Designing a minibinder against Lactobacillus SlpB

A histidine in a loop of SlpB, a surface layer protein from Lactobacillus, is the landmark of this binding site. In the starting design, a 71-residue minibinder, side chains from the first helix gather around it, while the second helix lies along a neighboring patch of the target.

The target sequence is: MHIATIYDKNGKATHEPALRAYNTVSVVSDPVTLKDEKGKDAGKFYKLAGKDQYIKVGNVDGTSRSLKHNSYVYKSTGKRRGKTVLKKNSSVTTYGKSFMIAGHQMYRIGENQYVKKANF

The starting binder is: SPTTFTNYDDLMNALEALGADEDEDSPLGQLIDKLDDARAAAIDDGDDDPSSPGYKAAVAWFIRQLRKITA

Here is the predicted structure of the unmutated complex.
């Protein structure tokens, strides 16, 4: 399952294989705002260290979201990760877009830690 | 008060108040897990409509299961 699309210096998606949840990459510490070929704002990205490749900031910094319900934490296999229950109304940081795990859309909240998107 | 629910969220809140998620192997724990799956599927598929017959039938089924457990 891919998580982070790789973009060029103009914020255009490349044909490179997307980064996976298990990939470790180094980024240049400060994000940049890229401009498209017409000079318009193409969004904020981190540059991959030593490469002319970029990923969207949401895959690194995450997005703060509130839970609507008490929520289980799942592994990438779809099985529960331990017995942790995150309490409703708590704030949780999610990384990247949601994707399908075991029949449900889920956000990644940490290393091999996923929460159903429906709980946000 | 009536224990009639018309949507998944209110039924989830009721089961949470009963402590259903404290013991995943209990009948309540198994029921809230199934309810959460049904709710998530409805949201993910764009079928989260309390007025639809399928949704109403599903909620009614979960209410019947809850009544069996708490009877």
């Amino acid at each position: 399952m891919h998580i982070a699309t790789i973009y060029d210096k103009n914020g255009k998606a490349t044909h490179e294989p997307a980064l996976r949840a298990y990939n470790t990459v180094s980024v240049v510490s400060d994000p940049v705002t890229l401009k498209d070929e017409k000079g318009k704002d193409a969004g904020k990205f981190y540059k991959l260290a030593g490469k002319d490749q970029y990923i969207k900031v949401g895959n690194v910094d995450g997005t703060s979201r509130s839970l609507k319900h008490n929520s289980y934490v799942y592994k990438s296999t779809g099985k529960r990760r331990g017995k942790t229950v995150l309490k409703k109304n708590s704030s949780v940081t999610t990384y990247g877009k949601s994707f399908m795990i075991a029949g449900h859309q889920m956000y990644r909240i940490g290393e091999n830690q996923y929460v159903k998107k429906a709980n946000f | 008060s009536p224990t009639t629910f018309t949507n998944y969220d209110d039924l989830m809140n009721a089961l949470e108040a009963l402590g259903a998620d404290e013991d995943e192997d209990s009948p309540l724990g198994q029921l809230i897990d199934k309810l959460d799956d049904a709710r998530a599927a409805a949201i993910d598929d764009g079928d989260d409509d309390p007025s639809s017959p399928g949704y109403k039938a599903a909620v009614a089924w979960f209410i019947r299961q809850l009544r069996k457990i708490t009877a």

All structures here are computed rather than measured, as is every verdict on whether a change strengthens, weakens or preserves binding. In each round, a script makes replacements in the best design so far, called the reference.

What happens with Arg39Glu? The binder's Arg39, on helix 2, rests against the target's Ala118 and hydrogen bonds to its backbone and to Asn119. The variant is a far poorer predicted binder, with no dependable placement on the target. Glutamate reverses the charge and cannot donate hydrogen bonds as arginine does, and either difference could matter.

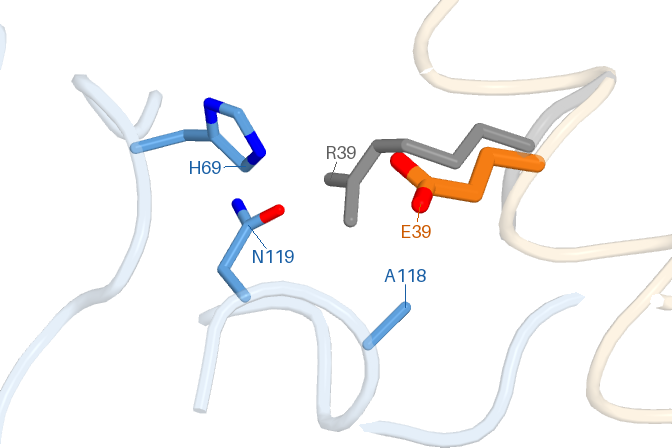
Arg39Glu is overlaid on the reference pose, with the old side chain gray, the new one orange and target His69, Ala118 and Asn119 blue. Throughout, dashed lines are the polar contacts of just the one model drawn; the description keeps to bonds found in a majority of the models.

How does Asn13Gly fare? Asn13, on the binder's first helix, makes a hydrogen bond to target Lys88. The predicted effect is negative, and the binding arrangement becomes uncertain. Glycine has no side chain to offer the lysine, and its flexibility may also loosen the helix.

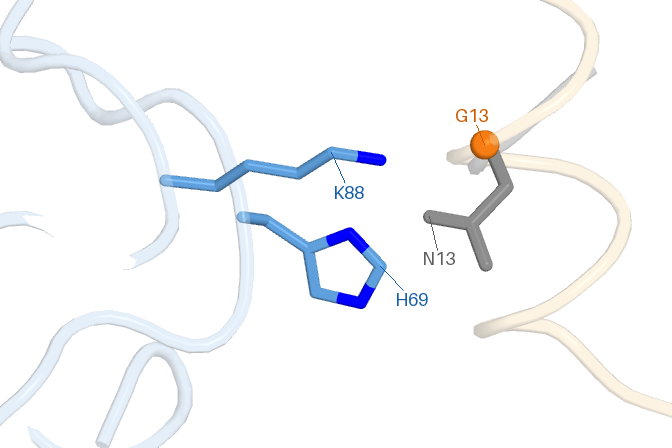
Asn13Gly is shown beside target His69 and Lys88.

What does Asp44Asn do on helix 2? The binder's aspartate lies against target Gln105 and hydrogen bonds to its backbone. The calculation disfavors this replacement and yields no trustworthy pose. Since the two side chains are nearly the same size, the charge or hydrogen-bond accepting ability of the carboxylate probably counts.

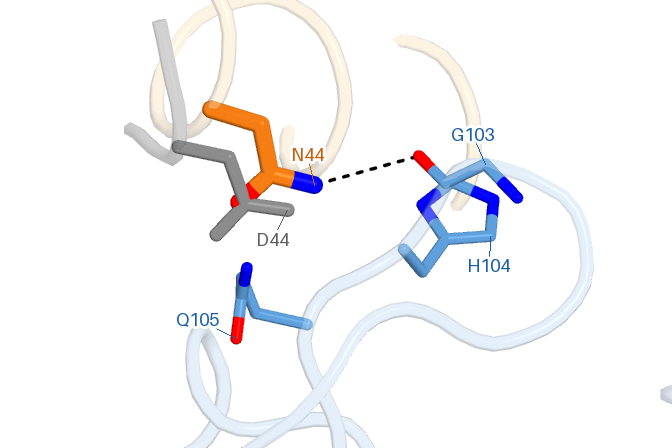
Asp44Asn appears with target Gly103, His104 and Gln105.

What about Arg39Met, which puts a long, nonpolar side chain where the binder meets target Ala118 and Asn119? It is predicted to be strongly deleterious, and its contacts cannot be reliably assigned. Methionine keeps much of arginine's reach but lacks the polar tip, so length alone seems insufficient.

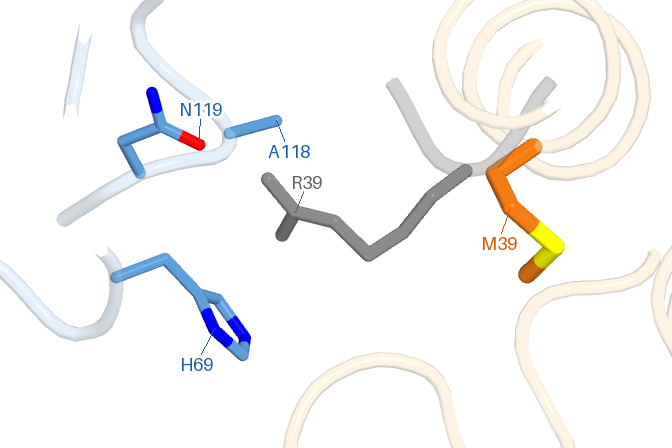
Arg39Met is superimposed on the reference pose near target His69, Ala118 and Asn119.

And how does Arg39Asn, a short, polar option, suit that spot beside target Ala118 and Asn119? This variant is a much poorer predicted binder, again without a clear pose. Asparagine can donate hydrogen bonds, so the results at this position suggest a need for arginine's combination of reach, donor groups and perhaps positive charge.

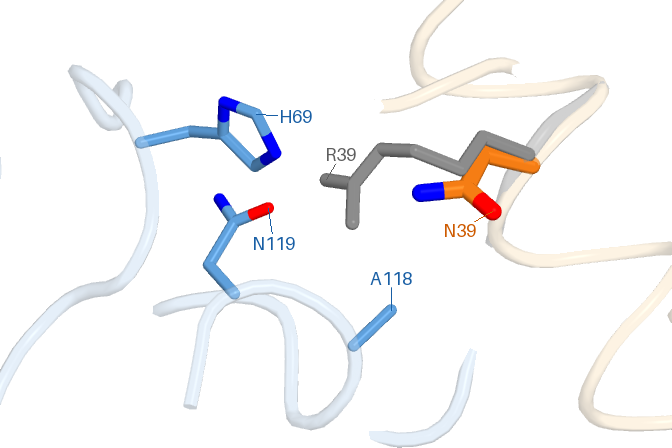
Arg39Asn is set on the reference pose with target His69, Ala118 and Asn119.

What if Glu16Leu accompanies Arg39Asn? On binder helix 1, Glu16 touches target His69 and Asn70, hydrogen bonds to the former and the backbone of the latter, and forms a salt bridge with Lys88. Arg39 engages target Ala118 and Asn119. The pair is heavily disfavored and cannot be placed with confidence. Arg39Asn is already very costly alone, so this says little about the leucine.

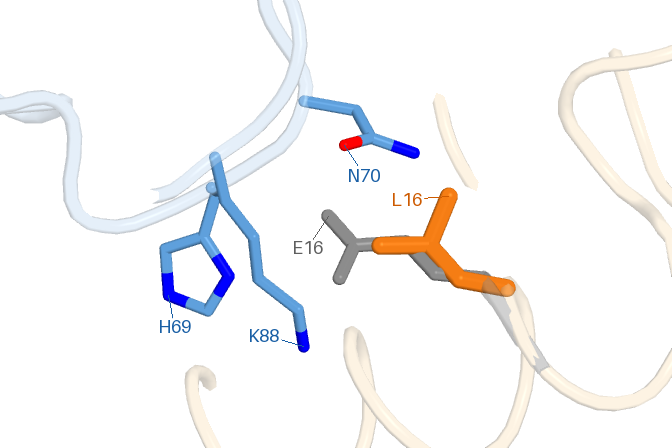
Glu16Leu is overlaid on the reference pose beside target His69, Asn70 and Lys88.

How does Asp9Met change things? Asp9, on binder helix 1, leans on target His69 and hydrogen bonds to it. The replacement is predicted to be deleterious, leaving the pose unresolved. Methionine could in principle lie against a histidine ring, but that apparently does not make up for losing a polar partner.

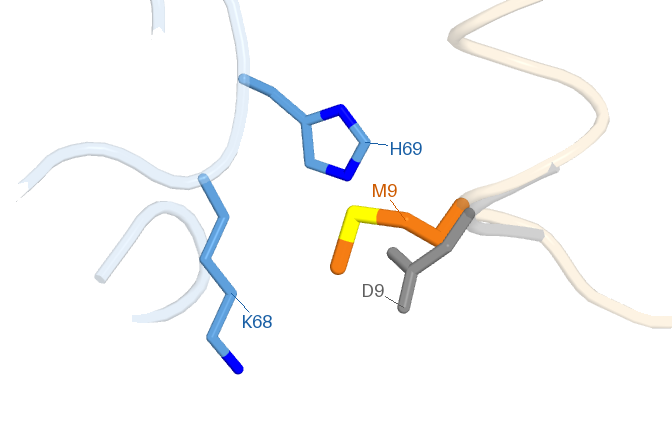
Asp9Met is drawn on the reference pose next to target Lys68 and His69.

What comes of Glu24Asp, at a binder loop residue that forms a salt bridge with target Arg80? The result is a poorer predicted binder whose position is uncertain. The charge is unchanged, so a plausible explanation is that aspartate, one carbon shorter, reaches the arginine less easily.

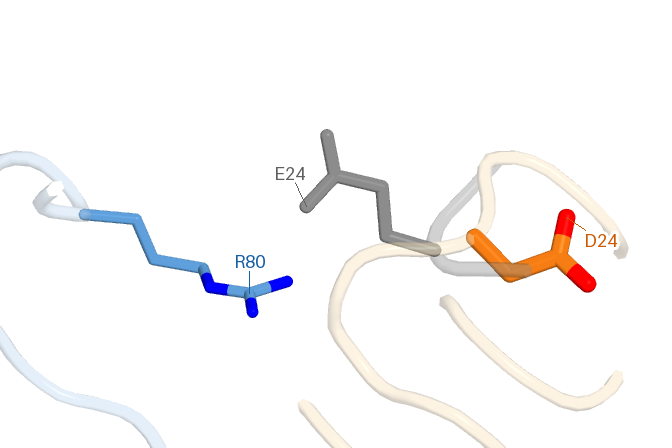
Glu24Asp is superimposed on the reference pose with target Arg80.

How do Glu16Leu and Ala41Tyr work together? The binder's Glu16 engages target His69, Asn70 and Lys88, while Ala41 on helix 2 only grazes target His104. The predicted effect is strongly negative, and no convincing complex emerges. Lost polar bonds at position 16, crowding by the tyrosine, or both could be responsible.

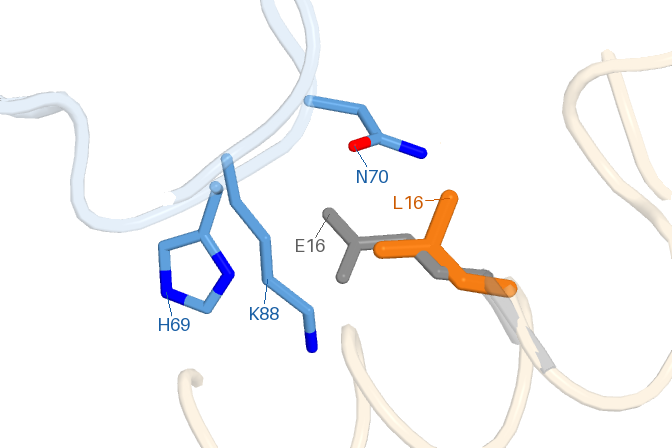
Glu16Leu is placed on the reference pose among target His69, Asn70 and Lys88.

What is the effect of Asp37Pro? The binder's Asp37, in helix 2, sits against target His104, hydrogen bonds to it and pairs with the charge of Lys116. The calculation strongly disfavors the variant and cannot settle its placement. Proline removes the charge and probably distorts the helix, because its backbone nitrogen cannot donate a hydrogen bond.

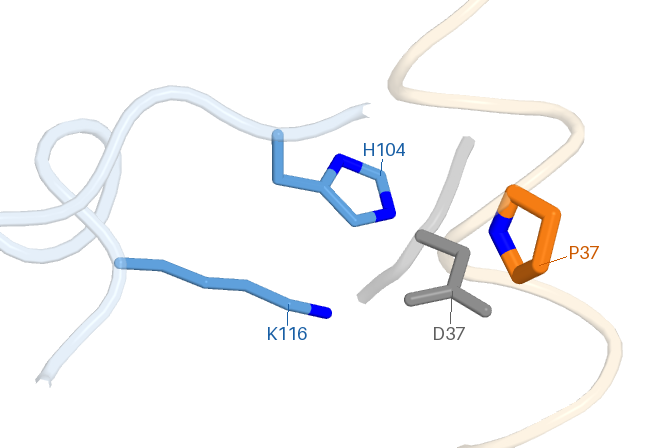
Asp37Pro is overlaid on the reference pose near target His104 and Lys116.

What happens with Ile32Phe? In the starting design, still the reference, Ile32 on helix 2 only brushes target Tyr72. The variant is a far better predicted binder and becomes the new reference. Phe32 now rests against Tyr72, as does the binder's Asp33. Elsewhere, binder Asp21 gains a salt bridge to target Lys87, and binder Ala40 meets target Lys116. The larger aromatic ring probably fills a gap beside the tyrosine and helps the surrounding interface settle.

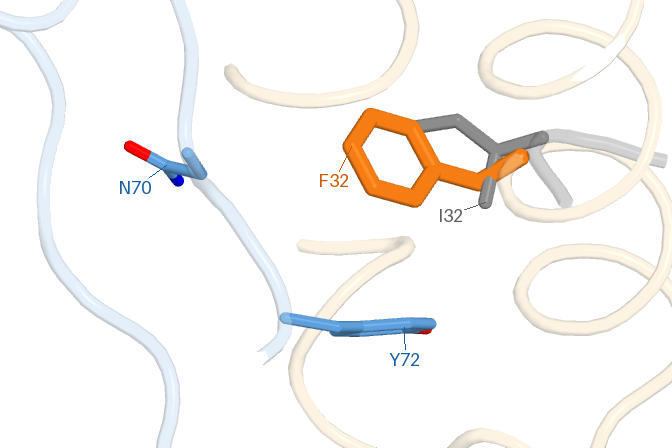
Ile32Phe is shown with target Asn70 and Tyr72.

How does this reference respond to Asp36Arg plus Arg39Glu, which exchange charges along helix 2? Asp36 forms a salt bridge with target Lys116 and a hydrogen bond with Asn119. Arg39 touches target His69 and bonds to Asn119 and the Ala118 backbone, though it lies near the similarly charged Lys68. The exchange is predicted to be highly deleterious, and the binder adopts a different pose. Arg36 lies against target His69, Asn70 and Tyr72, while Glu39 pairs with Arg80 and touches Val85. The location of each charge seems to matter, although Arg39Glu could explain the loss by itself.

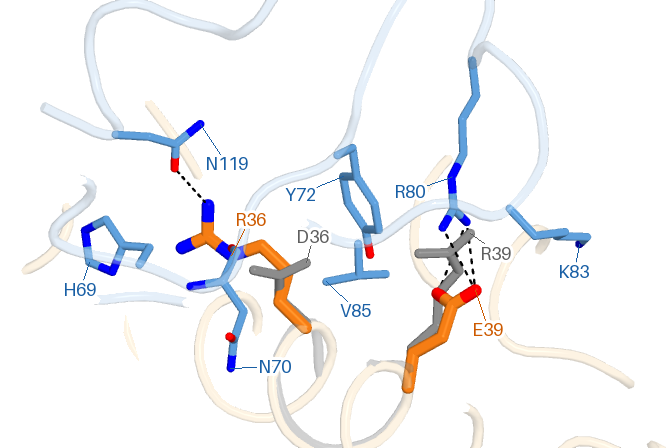
Asp36Arg and Arg39Glu appear with target His69, Asn70, Tyr72, Arg80 and Val85, the old binder overlaid on the new pose.

What do Asp21Met and Asp37Thr do as a pair? The binder's loop residue Asp21 hydrogen bonds to target Asn70, touches Val85 and pairs with Lys87, while Asp37 meets target His104 and Lys116. The variant is a much poorer predicted binder. Met21 contacts target Tyr72, Arg80, Lys83 and Val85, and Thr37 keeps only His104. The pose shifts, with helix 1 trading contacts at target His69 and Lys88 for others at Asn70 and Tyr72. The lost salt bridges may have held the binder in register, but their contributions cannot be separated.

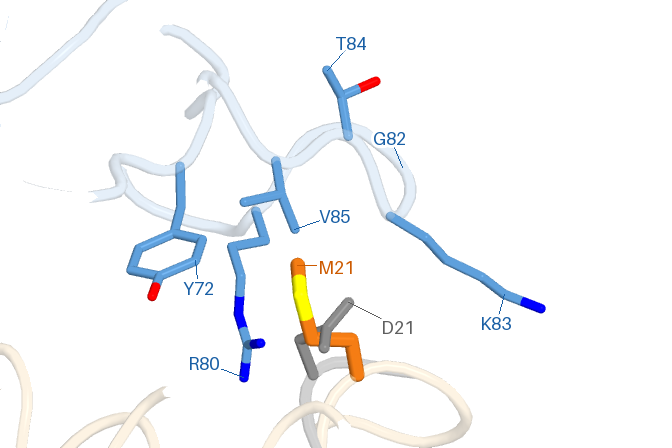
Asp21Met is drawn with target Tyr72, Arg80, Lys83 and Val85, the old binder superimposed on the new pose.

What about Met12Leu, where the binder's first helix presses on target His69? The predicted effect is negative. Leucine still touches His69, and binder Asn13 and Arg39 gain contacts with target His69 and Ala118 respectively, while Ala40 loses target Lys116. These mixed changes do not clearly explain the result.

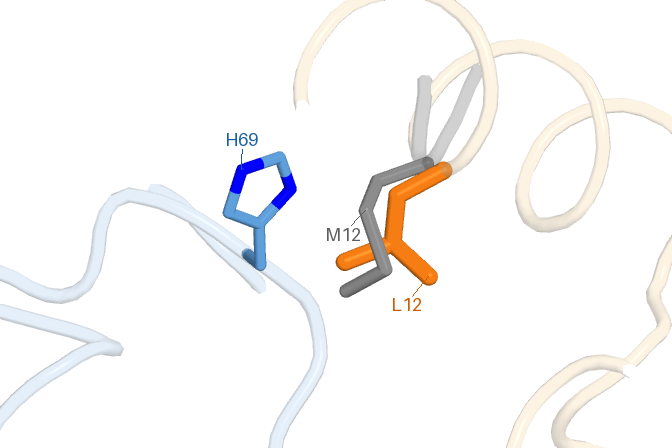
Met12Leu is shown against target His69.

How do Asp9Ser and Glu16Asn fare together? Both original helix 1 residues hydrogen bond to target His69, and Glu16 also engages Asn70 and Lys88. The combination is strongly disfavored by the calculation, with no reliable pose. Both new side chains are polar but shorter and uncharged, suggesting that reach or charge matters at one or both positions.

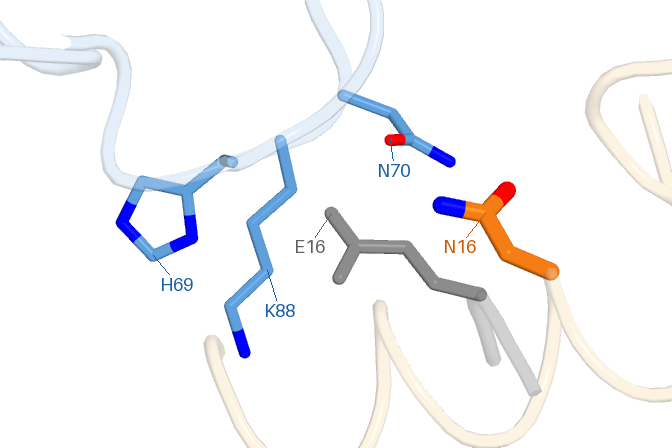
Glu16Asn appears beside target His69, Asn70 and Lys88.

What follows from Glu22Asp, at a binder loop position with no consistent target contact? It is predicted to be neutral, and the reference stays as it is. Asp22 also finds no lasting partner, although binder Asp36 now nestles against target Lys116. Shortening is probably tolerated here, unlike at position 24, because there is no steady salt bridge to strain.

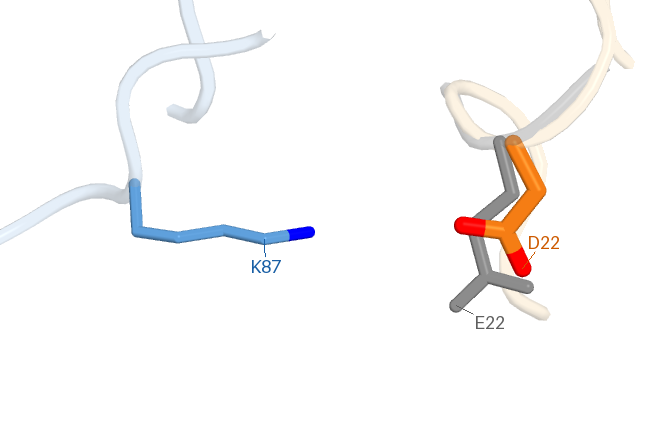
Glu22Asp is drawn with target Lys87.

What does Phe32Leu do where binder helix 2 meets target Tyr72? It gives a far poorer predicted binder. Leucine makes no lasting contact, binder Asp33 loses Tyr72, and Asp21 loses target Val85 and Lys87. With isoleucine and leucine both trailing phenylalanine, the ring's size and shape appear to matter beyond hydrophobicity alone.

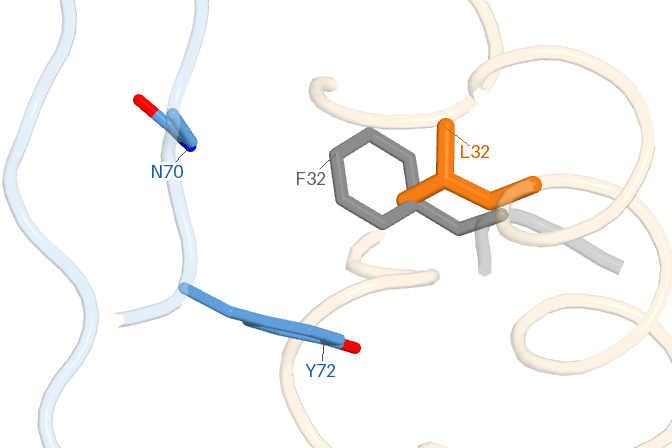
Phe32Leu is shown near target Asn70 and Tyr72.

How does the pairing of Asp33Leu and Ile63Thr turn out? Asp33, on binder helix 2, lies against target Tyr72, while Ile63 on helix 3 has no regular contact with the target. The pair is predicted to be beneficial, and both replacements enter the reference. Leu33 keeps the Tyr72 contact, Thr63 stays out of the interface, and binder Glu24 now leans on target Tyr72 instead of Arg80. A nonpolar neighbor plausibly suits the tyrosine ring better than a carboxylate, but neither replacement is tested alone.

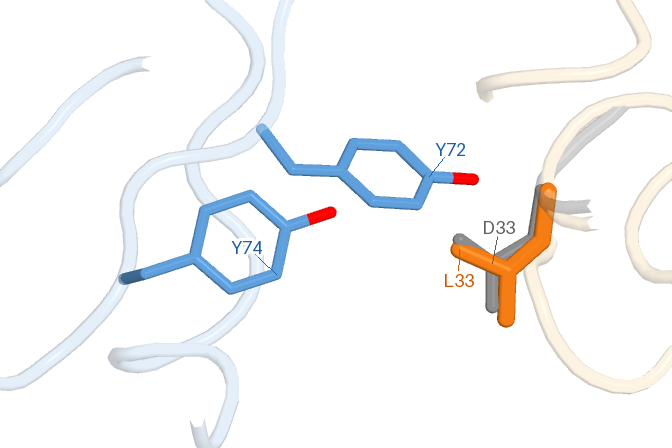
Asp33Leu appears with target Tyr72 and Tyr74.

What happens with Asp36Tyr, at the helix 2 residue that pairs with target Lys116 and hydrogen bonds to Asn119? The predicted effect is strongly negative. Tyr36 touches target Ser71, Tyr72, Tyr74 and Lys116, and bonds to Asn119 and the Tyr72 backbone. However, the salt bridge is gone, and binder Asp37 and Arg39 no longer rest on target His104 and His69 respectively. The added bulk seems a poor exchange for the charge pair and the fit of its neighbors.

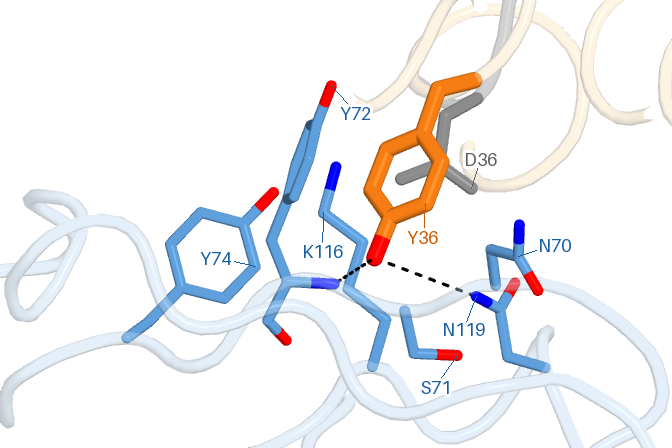
Asp36Tyr is shown among target Ser71, Tyr72, Tyr74, Lys116 and Asn119.

The best design overall carries Ile32Phe, Asp33Leu and Ile63Thr. It is a far better predicted binder than the start, and its interface is modelled with confidence.

Its sequence is: SPTTFTNYDDLMNALEALGADEDEDSPLGQLFLKLDDARAAAIDDGDDDPSSPGYKAAVAWFTRQLRKITA

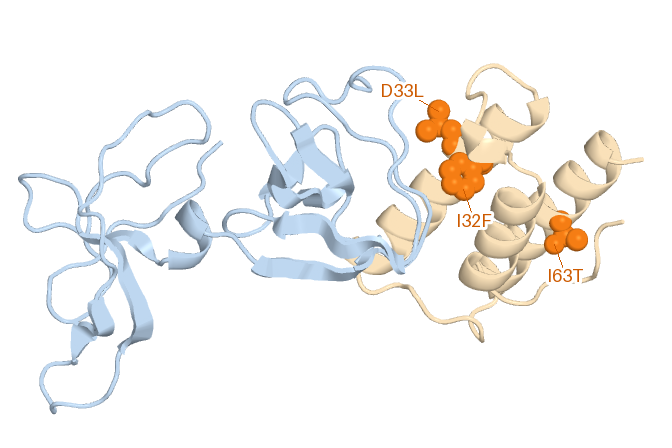
The final complex has the target in pale blue, the binder in pale orange and the side chains that differ from the start as orange spheres.

For this target, the predictions favor a small nonpolar patch amid well-placed polar side chains. The clearest gain comes from phenylalanine at binder position 32, lying against target Tyr72 and Asn70, with leucine at 33 a likely help. On helix 1, the favored set is Asp9, Met12, Asn13 and Glu16 around target His69 and Lys88. Acidic side chains face the target's positive charges: Asp21 meets Lys87, Glu24 reaches Arg80, and Asp36 and Asp37 share Lys116. The evidence for Glu16 and Asp21 comes only from their contacts and from paired replacements. Further along helix 2, the calculation prefers arginine at 39 for target Ala118 and Asn119, and aspartate at 44 for the Gln105 backbone.

The predictions argue against removing those charges, shortening a side chain that holds a salt bridge, putting glycine or proline at helical contact positions, and giving up a charge pair for a bulky residue simply because it touches more of the target.